# Editing an antibody Fv against a DUF192 domain-containing protein from Bacillota

The target, whose residues carry no prefix: MKTVEIKKNGESIAKVWHARGYFARLRGLLGRSLQEDGGMLLTPCNAIHTVGMGYPIDALYLDKEGRVLRVDDAIAPGKVMPLQRGAKHVLELPEGSAKRRGIAAGDVLEVIR

The starting Fv, with heavy (H:) and light (L:) chains each numbered sequentially: VH: QVQLQESGPGLVKPSETLSLTCTVSGGSFIIYHSSWIRQPPGKGLEWIGYIYQGGEINYNPSLRSRVTISVDTSKNQFSLKLSSVTAADTAVYYCARGQLSIVLLDTFEEIWGQGTMVTVSS VL: DIQMTQSPSSLSASVGDRVTITCQASQDIDNVLNWYQQKPGKAPKLLIYDANNLQTGVPSRFSGSGSGTDFTFTISSLQPEDIATYYCQQSDTGPFTFGLGTKVDIK

Predicted complex (target, then binder):
């Protein structure tokens, strides 16, 4: 599975797996562990769940241009999260990543391939 | 050992609604997506649409105005309705489920029903 | 919609032959291409997902390769039970589209 770099205002914030396959998106982070600068970008995606996860995560819902539409902080395992209208990607990061990096709705993230 | 079985009328009159149900039996699955696919006699496969766990639904745009996919989790069923049918909708209809076992997390599997022939005729 | 051009439409080969089927997508689909086997009167069976991953229980004589727009499915040594129609399918971008199929027969 390919990795991509995520930047905010030119600063690298994560190197994440890019899940584009039907299977890869279904699995997501299940059975995987995250490094501090890791994560997963799911494309296409507008809704997620944490059923079967062993740790909390942050989820960033991105439109086609990489604009953050919604941030879900520290989603506990075992949750089904609401669909985000307009999202084309979801970026899953370690718990607390959005707060530590000051990421909020309206921010534009750049996906570097 | 998950099994899928399509059910519904095999003959539907033109302009009426084709309605099928897929019943899922066996296993306990938390992570899956559910799909409908059709195959006209002697022809290739056409994806109709799917519903992801979490409620995301995607339809083939060529059918979107006429198709509804729905889920009844309490009955382990998902359904297809295709309105305003014509002879062009005559096909074998398949349901399918792609799934991942949370316990093992080792491989994706996709399981299909046997298919049910639906004929649109007066 | 992404068009999937599958080649050849049919072939005949002898038991033990190497069989190759190609599939071309009308746009870049990364590696998100699946291969199905369908025997007469039966539902399709997934053999390979995401270009090169074998489903559990699928014999190792089946393989897949490719990325972007050009994909190949190979049977390294054709067996009698491999008589079927084979379909590629992209599942990168909805609607998920199939190739027209390749009918494989034994001489």
């Amino acid at each position: 599975m390919k990795t991509v770099e995520i930047k905010k205002n030119g600063e690298s914030i994560a190197k994440v797996w890019h899940a584009r396959g039907y299977f890869a998106r279904l699995r997501g982070l299940l059975g995987r562990s995250l490094q501090e600068d890791g994560g997963m970008l799911l494309t296409p995606c507008n809704a997620i769940h944490t059923v079967g996860m062993g740790y909390p995560i942050d989820a960033l819902y991105l439109d086609k241009e990489g604009r953050v539409l919604r941030v879900d902080d520290a989603i506990a395992p075992g949750k089904v999260m609401p669909l985000q209208r307009g999202a084309k990607h979801v970026l899953e990061l370690p718990e607390g990543s959005a707060k530590r990096r000051g990421i909020a709705a309206g921010d534009v993230l750049e996906v570097i391939r | 050992q998950v099994q899928l079985q399509e059910s519904g009328p095999g003959l539907v009159k033109p302009s009426e609604t084709l309605s099928l149900t897929c019943t899922v039996s066996g296993g306990s699955f938390i992570i899956y997506h559910s799909s409908w696919i059709r195959q006209p006699p002697g022809k290739g496969l056409e994806w109709i649409g799917y519903i992801y766990q979490g409620g995301e639904i995607n339809y083939n745009p060529s059918l979107r105005s006429r198709v509804t996919i729905s889920v009844d989790t309490s009955k382990n069923q998902f359904s297809l309705k295709l309105s305003s049918v014509t002879a062009a909708d005559t096909a074998v209809y398949y349901c399918a489920r792609g799934q991942l076992s949370i316990v093992l997390l080792d491989t994706f599997e996709e399981i299909w029903g046997q298919g049910t022939m639906v004929t649109v005729s007066s | 919609d992404i068009q999937m051009t599958q080649s050849p439409s049919s072939l005949s080969a002898s038991v033990g032959d190497r069989v190759t089927i190609t599939c071309q997508a009308s746009q870049d689909i990364d590696n998100v291409l699946n291969w199905y086997q369908q025997k007469p009167g039966k539902a399709p069976k997934l053999l390979i997902y995401d270009a090169n991953n074998l489903q559990t229980g699928v014999p190792s004589r089946f393989s897949g390769s490719g990325s972007g727009t050009d994909f190949t499915f190979t049977i390294s040594s054709l067996q009698p039970e491999d008589i079927a129609t084979y379909y590629c399918q992209q599942s990168d971008t909805g609607p998920f589209t199939f190739g027209l199929g390749t009918k494989v027969d034994i001489k």

All structures and effects on binding described here come from prediction, and none from laboratory measurement.

## CDR-H3 and the target helix

We begin with H:L100G, in CDR-H3, where the leucine rests against Arg27 of the target helix. This candidate scores below the starting design. The model cannot place it with confidence, perhaps because glycine both removes a contact and loosens the loop.

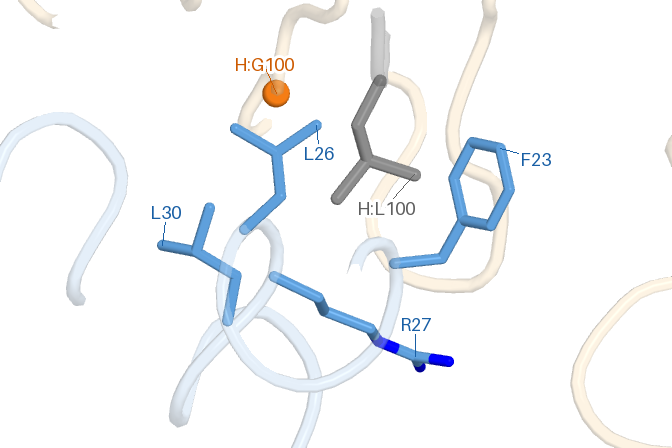
H:L100G near Phe23, Leu26, Arg27 and Leu30, with the old side chain gray, the new one orange and target residues blue, as in all close-ups. Each close-up shows one of several predicted models, with close polar atoms joined by dashes; the text follows the consensus of the predictions, so the two can differ.

Two positions back, H:G98A replaces a glycine that only grazes Leu26. The calculation strongly favors it, and it becomes the best design so far. The new methyl group sits against Tyr22, probably filling a small gap and perhaps steadying the loop.

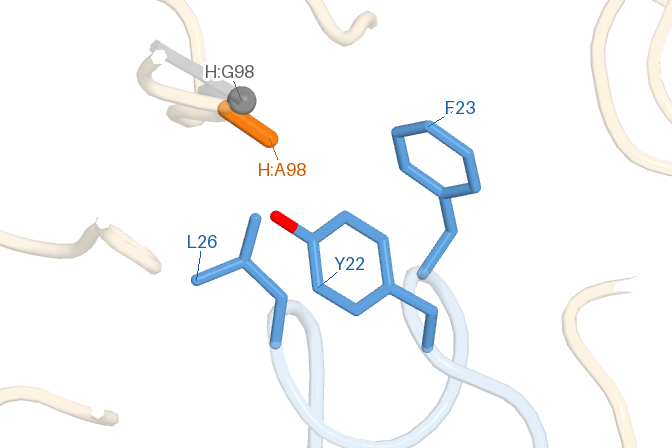
H:G98A with Tyr22, Phe23 and Leu26.

Next comes H:Y50F/H:A98Y. H:Tyr50, in CDR-H2, lies against Tyr22 and hydrogen-bonds to Arg25, while H:Ala98 touches Tyr22. The pair ranks far worse. H:Tyr98 reaches Tyr22 and Phe23, but H:Phe50 has no hydroxyl to offer Arg25, and hydrogen bonds from H:Tyr52 to His49 and L:Ser91 to Tyr22 disappear. Crowding, the missing hydroxyl or both could be responsible.

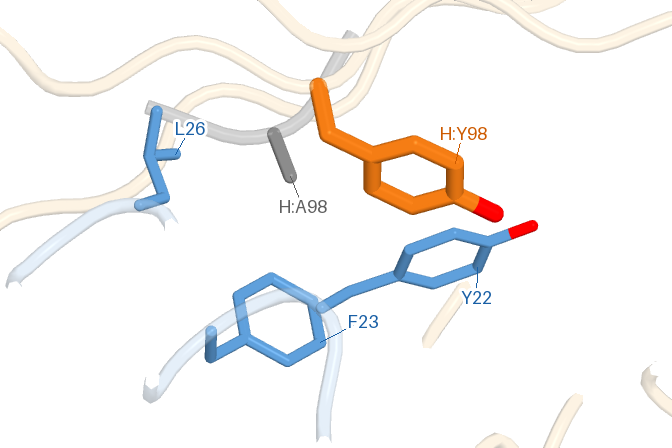
H:A98Y with Tyr22, Phe23 and Leu26.

## CDR-H2, CDR-L3 and their neighbors

In H:E56F/L:F96M, we change a CDR-H2 glutamate that touches Pro44 and makes a backbone hydrogen bond with Asn46, plus a CDR-L3 ring lying on Tyr22. Together they are predicted to diminish binding. H:Phe56 spreads over Pro44, Cys45 and Asn46, and L:Met96 still meets Tyr22, but the Asn46 bond and the H:Tyr52 bond to His49 are gone. The added nonpolar contact apparently does not compensate.

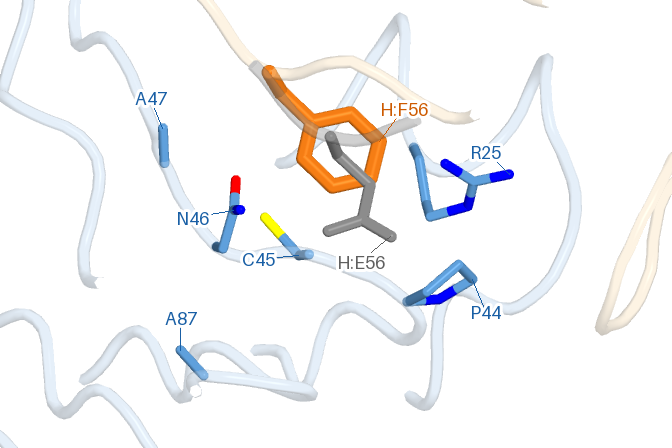
H:E56F with Arg25, Pro44, Cys45, Asn46, Ala47 and Ala87.

H:G55A/L:F96P pairs that same ring on Tyr22 with a glycine that skims Asn46 and Leu83. It scores below the best design so far. H:Ala55 makes only glancing contacts, L:Pro96 has no lasting hold on the target, and the L:Ser91 bond to Tyr22 is lost. Both candidates lacking L:Phe96 suggest that Tyr22 prefers an aromatic neighbor, though neither isolates it.

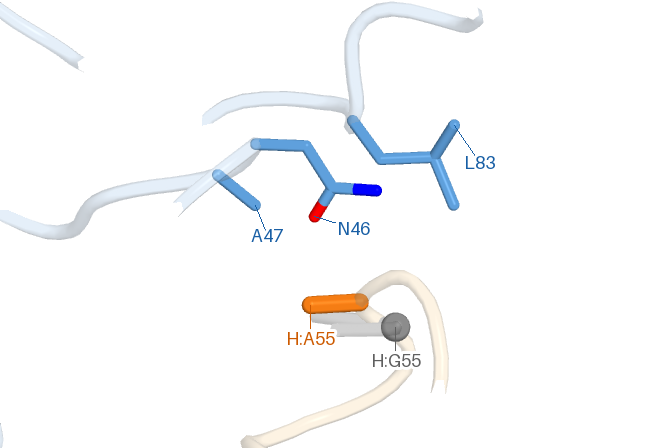
H:G55A with Asn46, Ala47 and Leu83.

## CDR-H1, CDR-L1 and the heavy-chain loops

Now consider H:I31W/L:D30N. The CDR-H1 isoleucine contacts His49, and the CDR-L1 aspartate lies against Lys2. The calculation strongly disfavors this candidate and finds no reliable placement for it. Tryptophan may be too bulky, or the negative charge near Lys2 may matter.

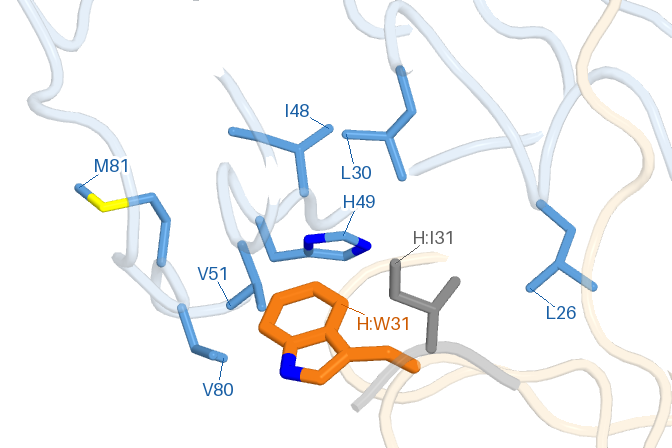
H:I31W laid onto the earlier design's pose, with Leu26, Leu30, Ile48, His49, Val51, Val80 and Met81.

H:G54V/H:E110I alters two marginal contacts: the CDR-H2 glycine brushes Ala47 and Leu83, and the CDR-H3 glutamate brushes Tyr22 and Phe23. It ranks far worse. H:Ile110 settles on Phe23, while H:Val54 makes no stable contact and H:Glu56 leaves Pro44. These shifts hardly explain so large a drop.

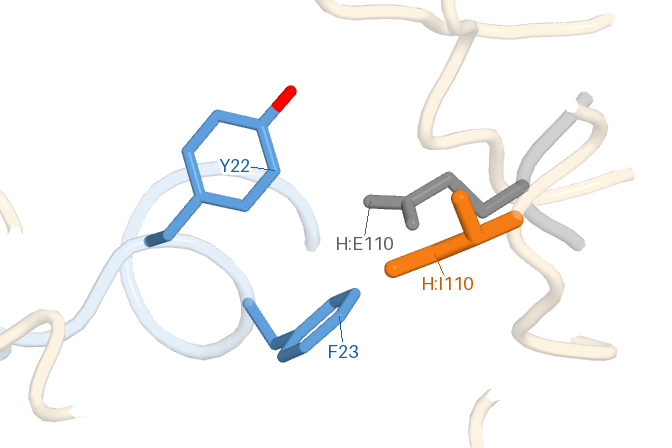
H:E110I with Tyr22 and Phe23.

H:E110G changes that glutamate beside Tyr22 and Phe23 on its own. The score falls far below the best design so far, and the binding arrangement becomes uncertain. Since both replacements appear in large losses, I suspect the glutamate supports the shape of CDR-H3.

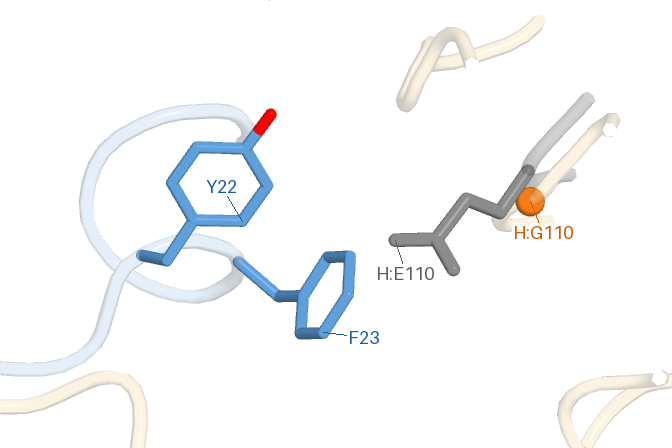
H:E110G with Tyr22 and Phe23.

L:N34D puts a charge on a CDR-L1 residue at the fringe of Phe23. This edit is predicted to diminish binding. The aspartate makes fuller contact with Phe23, and H:Tyr52 loses its bond to His49. Burying a carboxylate beside a nonpolar ring is likely costly.

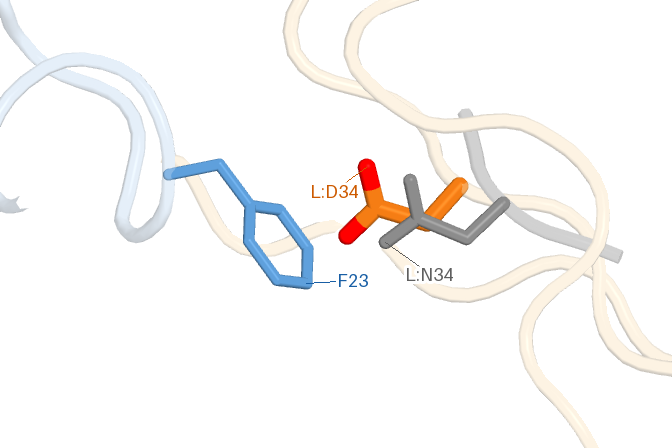
L:N34D with Phe23.

With H:E56G/H:L100I, we return to the glutamate at Pro44 and Asn46, and to the leucine, which now touches Leu30. The candidate ranks worse. H:Ile100 meets Leu26 and Arg27 instead, H:Gly56 only skims Asn46 and Leu83, and the His49 bond again vanishes. Weakened CDR-H2 contacts or the branched shape of isoleucine could account for it.

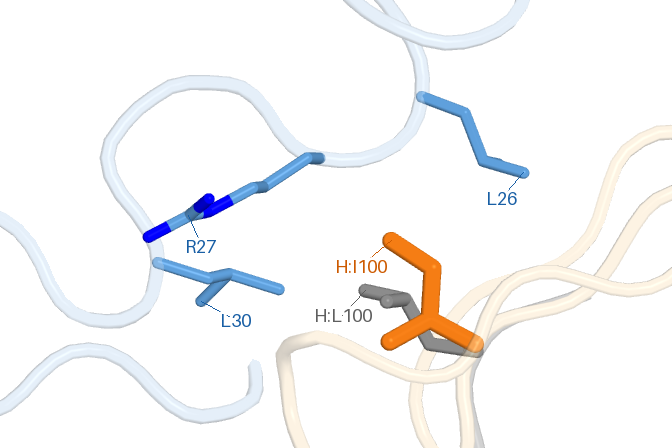
H:L100I with Leu26, Arg27 and Leu30.

## Around Tyr22 and Arg25

Our next candidate is H:H33N/L:D92F. The CDR-H1 histidine presses on Tyr22 and Leu26, while the CDR-L3 aspartate, initially salt-bridged to Arg20, now only grazes Arg20 and Gly21. It scores above the best design so far, and both edits carry forward. H:Asn33 keeps the Tyr22 contact, L:Phe92 lies against Arg20, and H:Ile31 gains Leu30. Aromatic rings pair well with arginine, and a smaller residue may give Tyr22 room, but we cannot divide the credit.

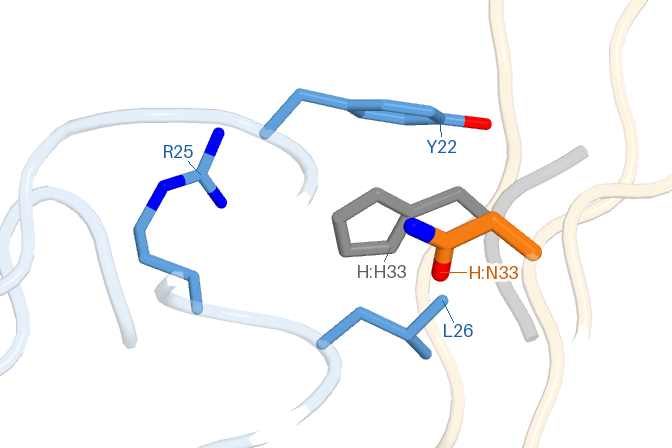
H:H33N with Tyr22, Arg25 and Leu26.

H:N33R/H:E56S replaces that asparagine on Tyr22 and the glutamate, now loosely touching Pro44, Cys45 and Asn46. The pair is predicted to diminish binding sharply. H:Arg33 lands close to Arg25, and H:Ser56 makes only faint contacts. The Fv shifts, gaining light-chain contacts but losing the hold of H:Ser35 on Tyr22 and of H:Tyr50 on Tyr22 and Arg25. Repulsion between the arginines is a likely cause.

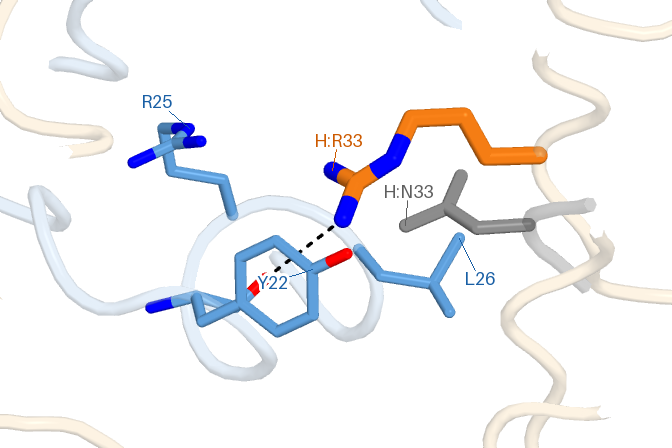
H:N33R with Tyr22, Arg25 and Leu26.

Take L:S91I, in CDR-L3, where serine nestles against Tyr22 and the two backbones share a hydrogen bond. It ranks far worse. Isoleucine still touches Tyr22, but its backbone bonds to Arg25 instead. Although new contacts form, including a salt bridge from L:Asp30 to Arg20, H:Ser35 and H:Tyr50 both release Tyr22. The extra bulk probably unseats that ring.

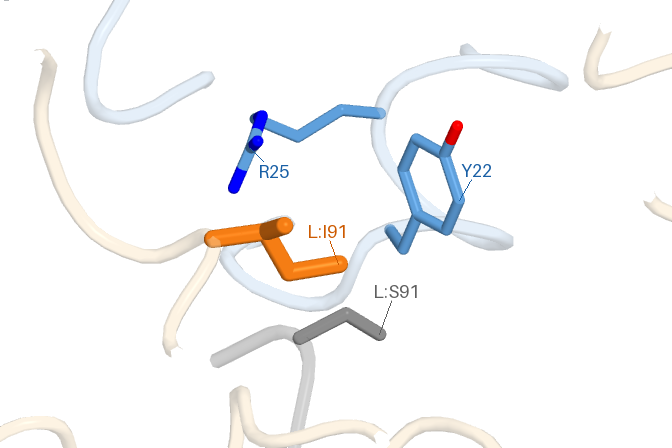
L:S91I with Tyr22 and Arg25.

## CDR-H2 and the flank of the helix

H:E56S/H:D106I changes the glutamate near Pro44, Cys45 and Asn46, along with a CDR-H3 aspartate just within reach of Arg27. The calculation disfavors it. H:Ser56 hydrogen-bonds to Asn46 and H:Ile106 reaches Leu30, so the contacts leave the decline unexplained. Removing negative charge from beside Arg27 is one possibility.

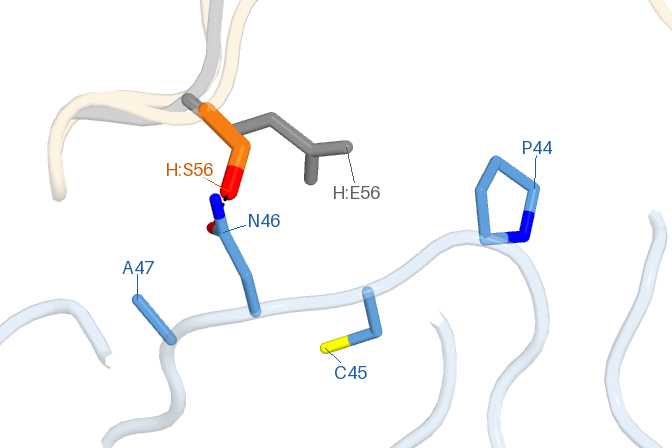
H:E56S with Pro44, Cys45, Asn46 and Ala47.

In H:N33S/H:Y52D, the asparagine starts on Tyr22 and the CDR-H2 tyrosine on Arg25. These edits are predicted to boost binding, and they become part of the best design so far. H:Ser33 hydrogen-bonds to Tyr22, as H:Ser35 ceases to, and touches Leu26. H:Asp52 has no persistent contact, but H:Gln53 now meets Leu26 and bonds to the Arg25 backbone, and H:Glu56 bonds to Asn46. The smaller side chains may jointly let CDR-H2 settle against the helix.

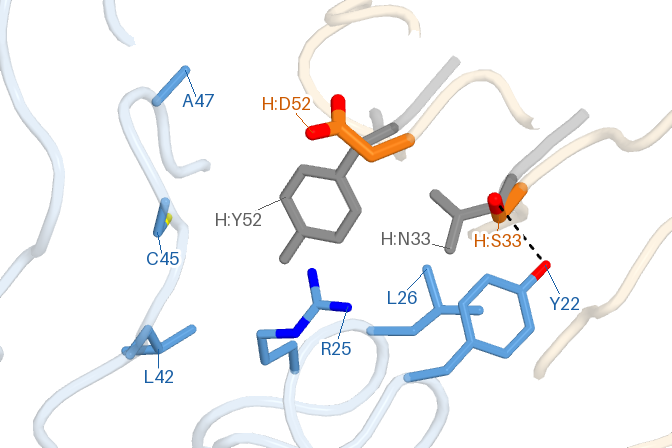
H:N33S/H:Y52D with Tyr22, Arg25, Leu26, Leu42, Cys45 and Ala47.

H:E56S/H:F108I exchanges the glutamate bonded to Asn46 and a CDR-H3 ring spanning Phe23, Leu26 and Arg27. It ranks about the same, so we keep the best design so far. H:Ser56 only grazes Asn46, and H:Ile108 retains just Phe23. Elsewhere, H:Ser35 takes back the Tyr22 bond, H:Ala98 gains Phe23 and H:Ile31 moves to Val51, which may offset the losses.

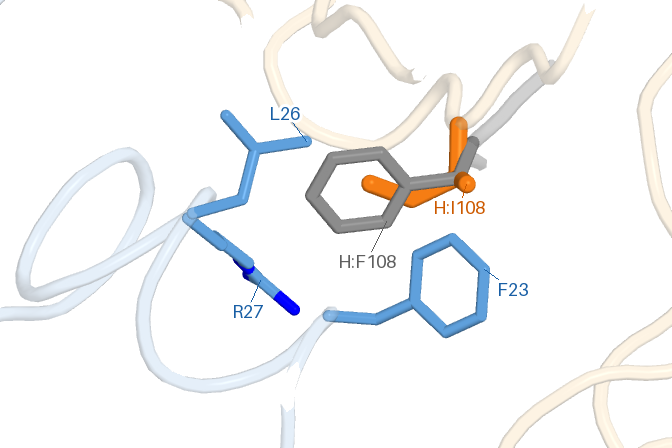
H:F108I with Phe23, Leu26 and Arg27.

H:E56M/H:I102T again replaces the partner of Asn46, together with a CDR-H3 isoleucine lying on Gly52. The score is essentially level, and neither edit carries forward. H:Met56 covers Pro44 and Cys45, H:Thr102 makes no steady contact, and H:Gln53 lets go of Arg25 and Leu26. These outer contacts seem open to exchange.

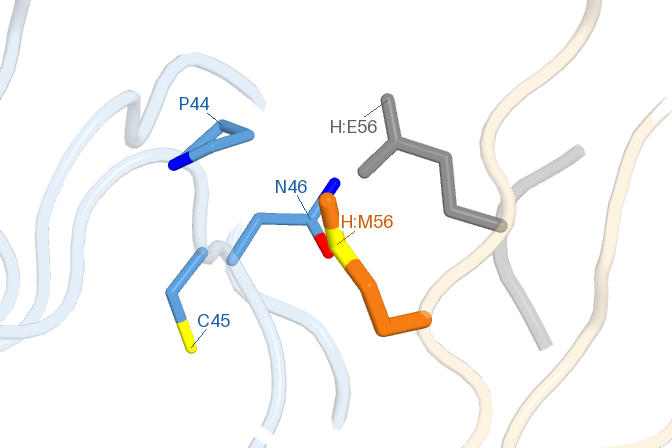
H:E56M with Pro44, Cys45 and Asn46.

## The assembled interface

The best design overall carries H:H33S/H:Y52D/H:G98A/L:D92F. It ranks far better than the start, and its interface is predicted with confidence.

Its sequence: VH: QVQLQESGPGLVKPSETLSLTCTVSGGSFIIYSSSWIRQPPGKGLEWIGYIDQGGEINYNPSLRSRVTISVDTSKNQFSLKLSSVTAADTAVYYCARAQLSIVLLDTFEEIWGQGTMVTVSS VL: DIQMTQSPSSLSASVGDRVTITCQASQDIDNVLNWYQQKPGKAPKLLIYDANNLQTGVPSRFSGSGSGTDFTFTISSLQPEDIATYYCQQSFTGPFTFGLGTKVDIK

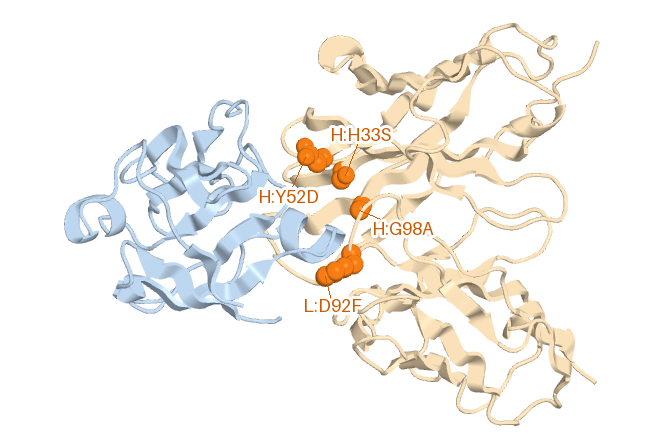
The final complex, with the target pale blue, the binder pale orange and side chains that differ from the start as orange spheres.

So what does this target want? The predictions favor a close-fitting enclosure for Tyr22: small side chains at H:Ala98 and L:Ser91, a small polar one at H:Ser33, and aromatic rings at H:Tyr50 and L:Phe96. The H:Tyr50 hydroxyl also engages Arg25. L:Phe92 against Arg20 and H:Asp52 are favored too, though each arrives only with a partner edit.

Along the rest of the helix and out to Leu30, the favored design presents largely nonpolar surfaces: H:Ile31, H:Leu100, H:Leu105, H:Phe108, L:Leu46 and L:Tyr49. H:Glu110 appears worth keeping despite its slight contact, while H:Glu56, H:Ile102 and H:Phe108 show some room for change in paired edits.

The predictions argue against crowding Tyr22, placing positive charge beside Arg25, burying an acid against Phe23, and putting glycine at H:Leu100 or H:Glu110.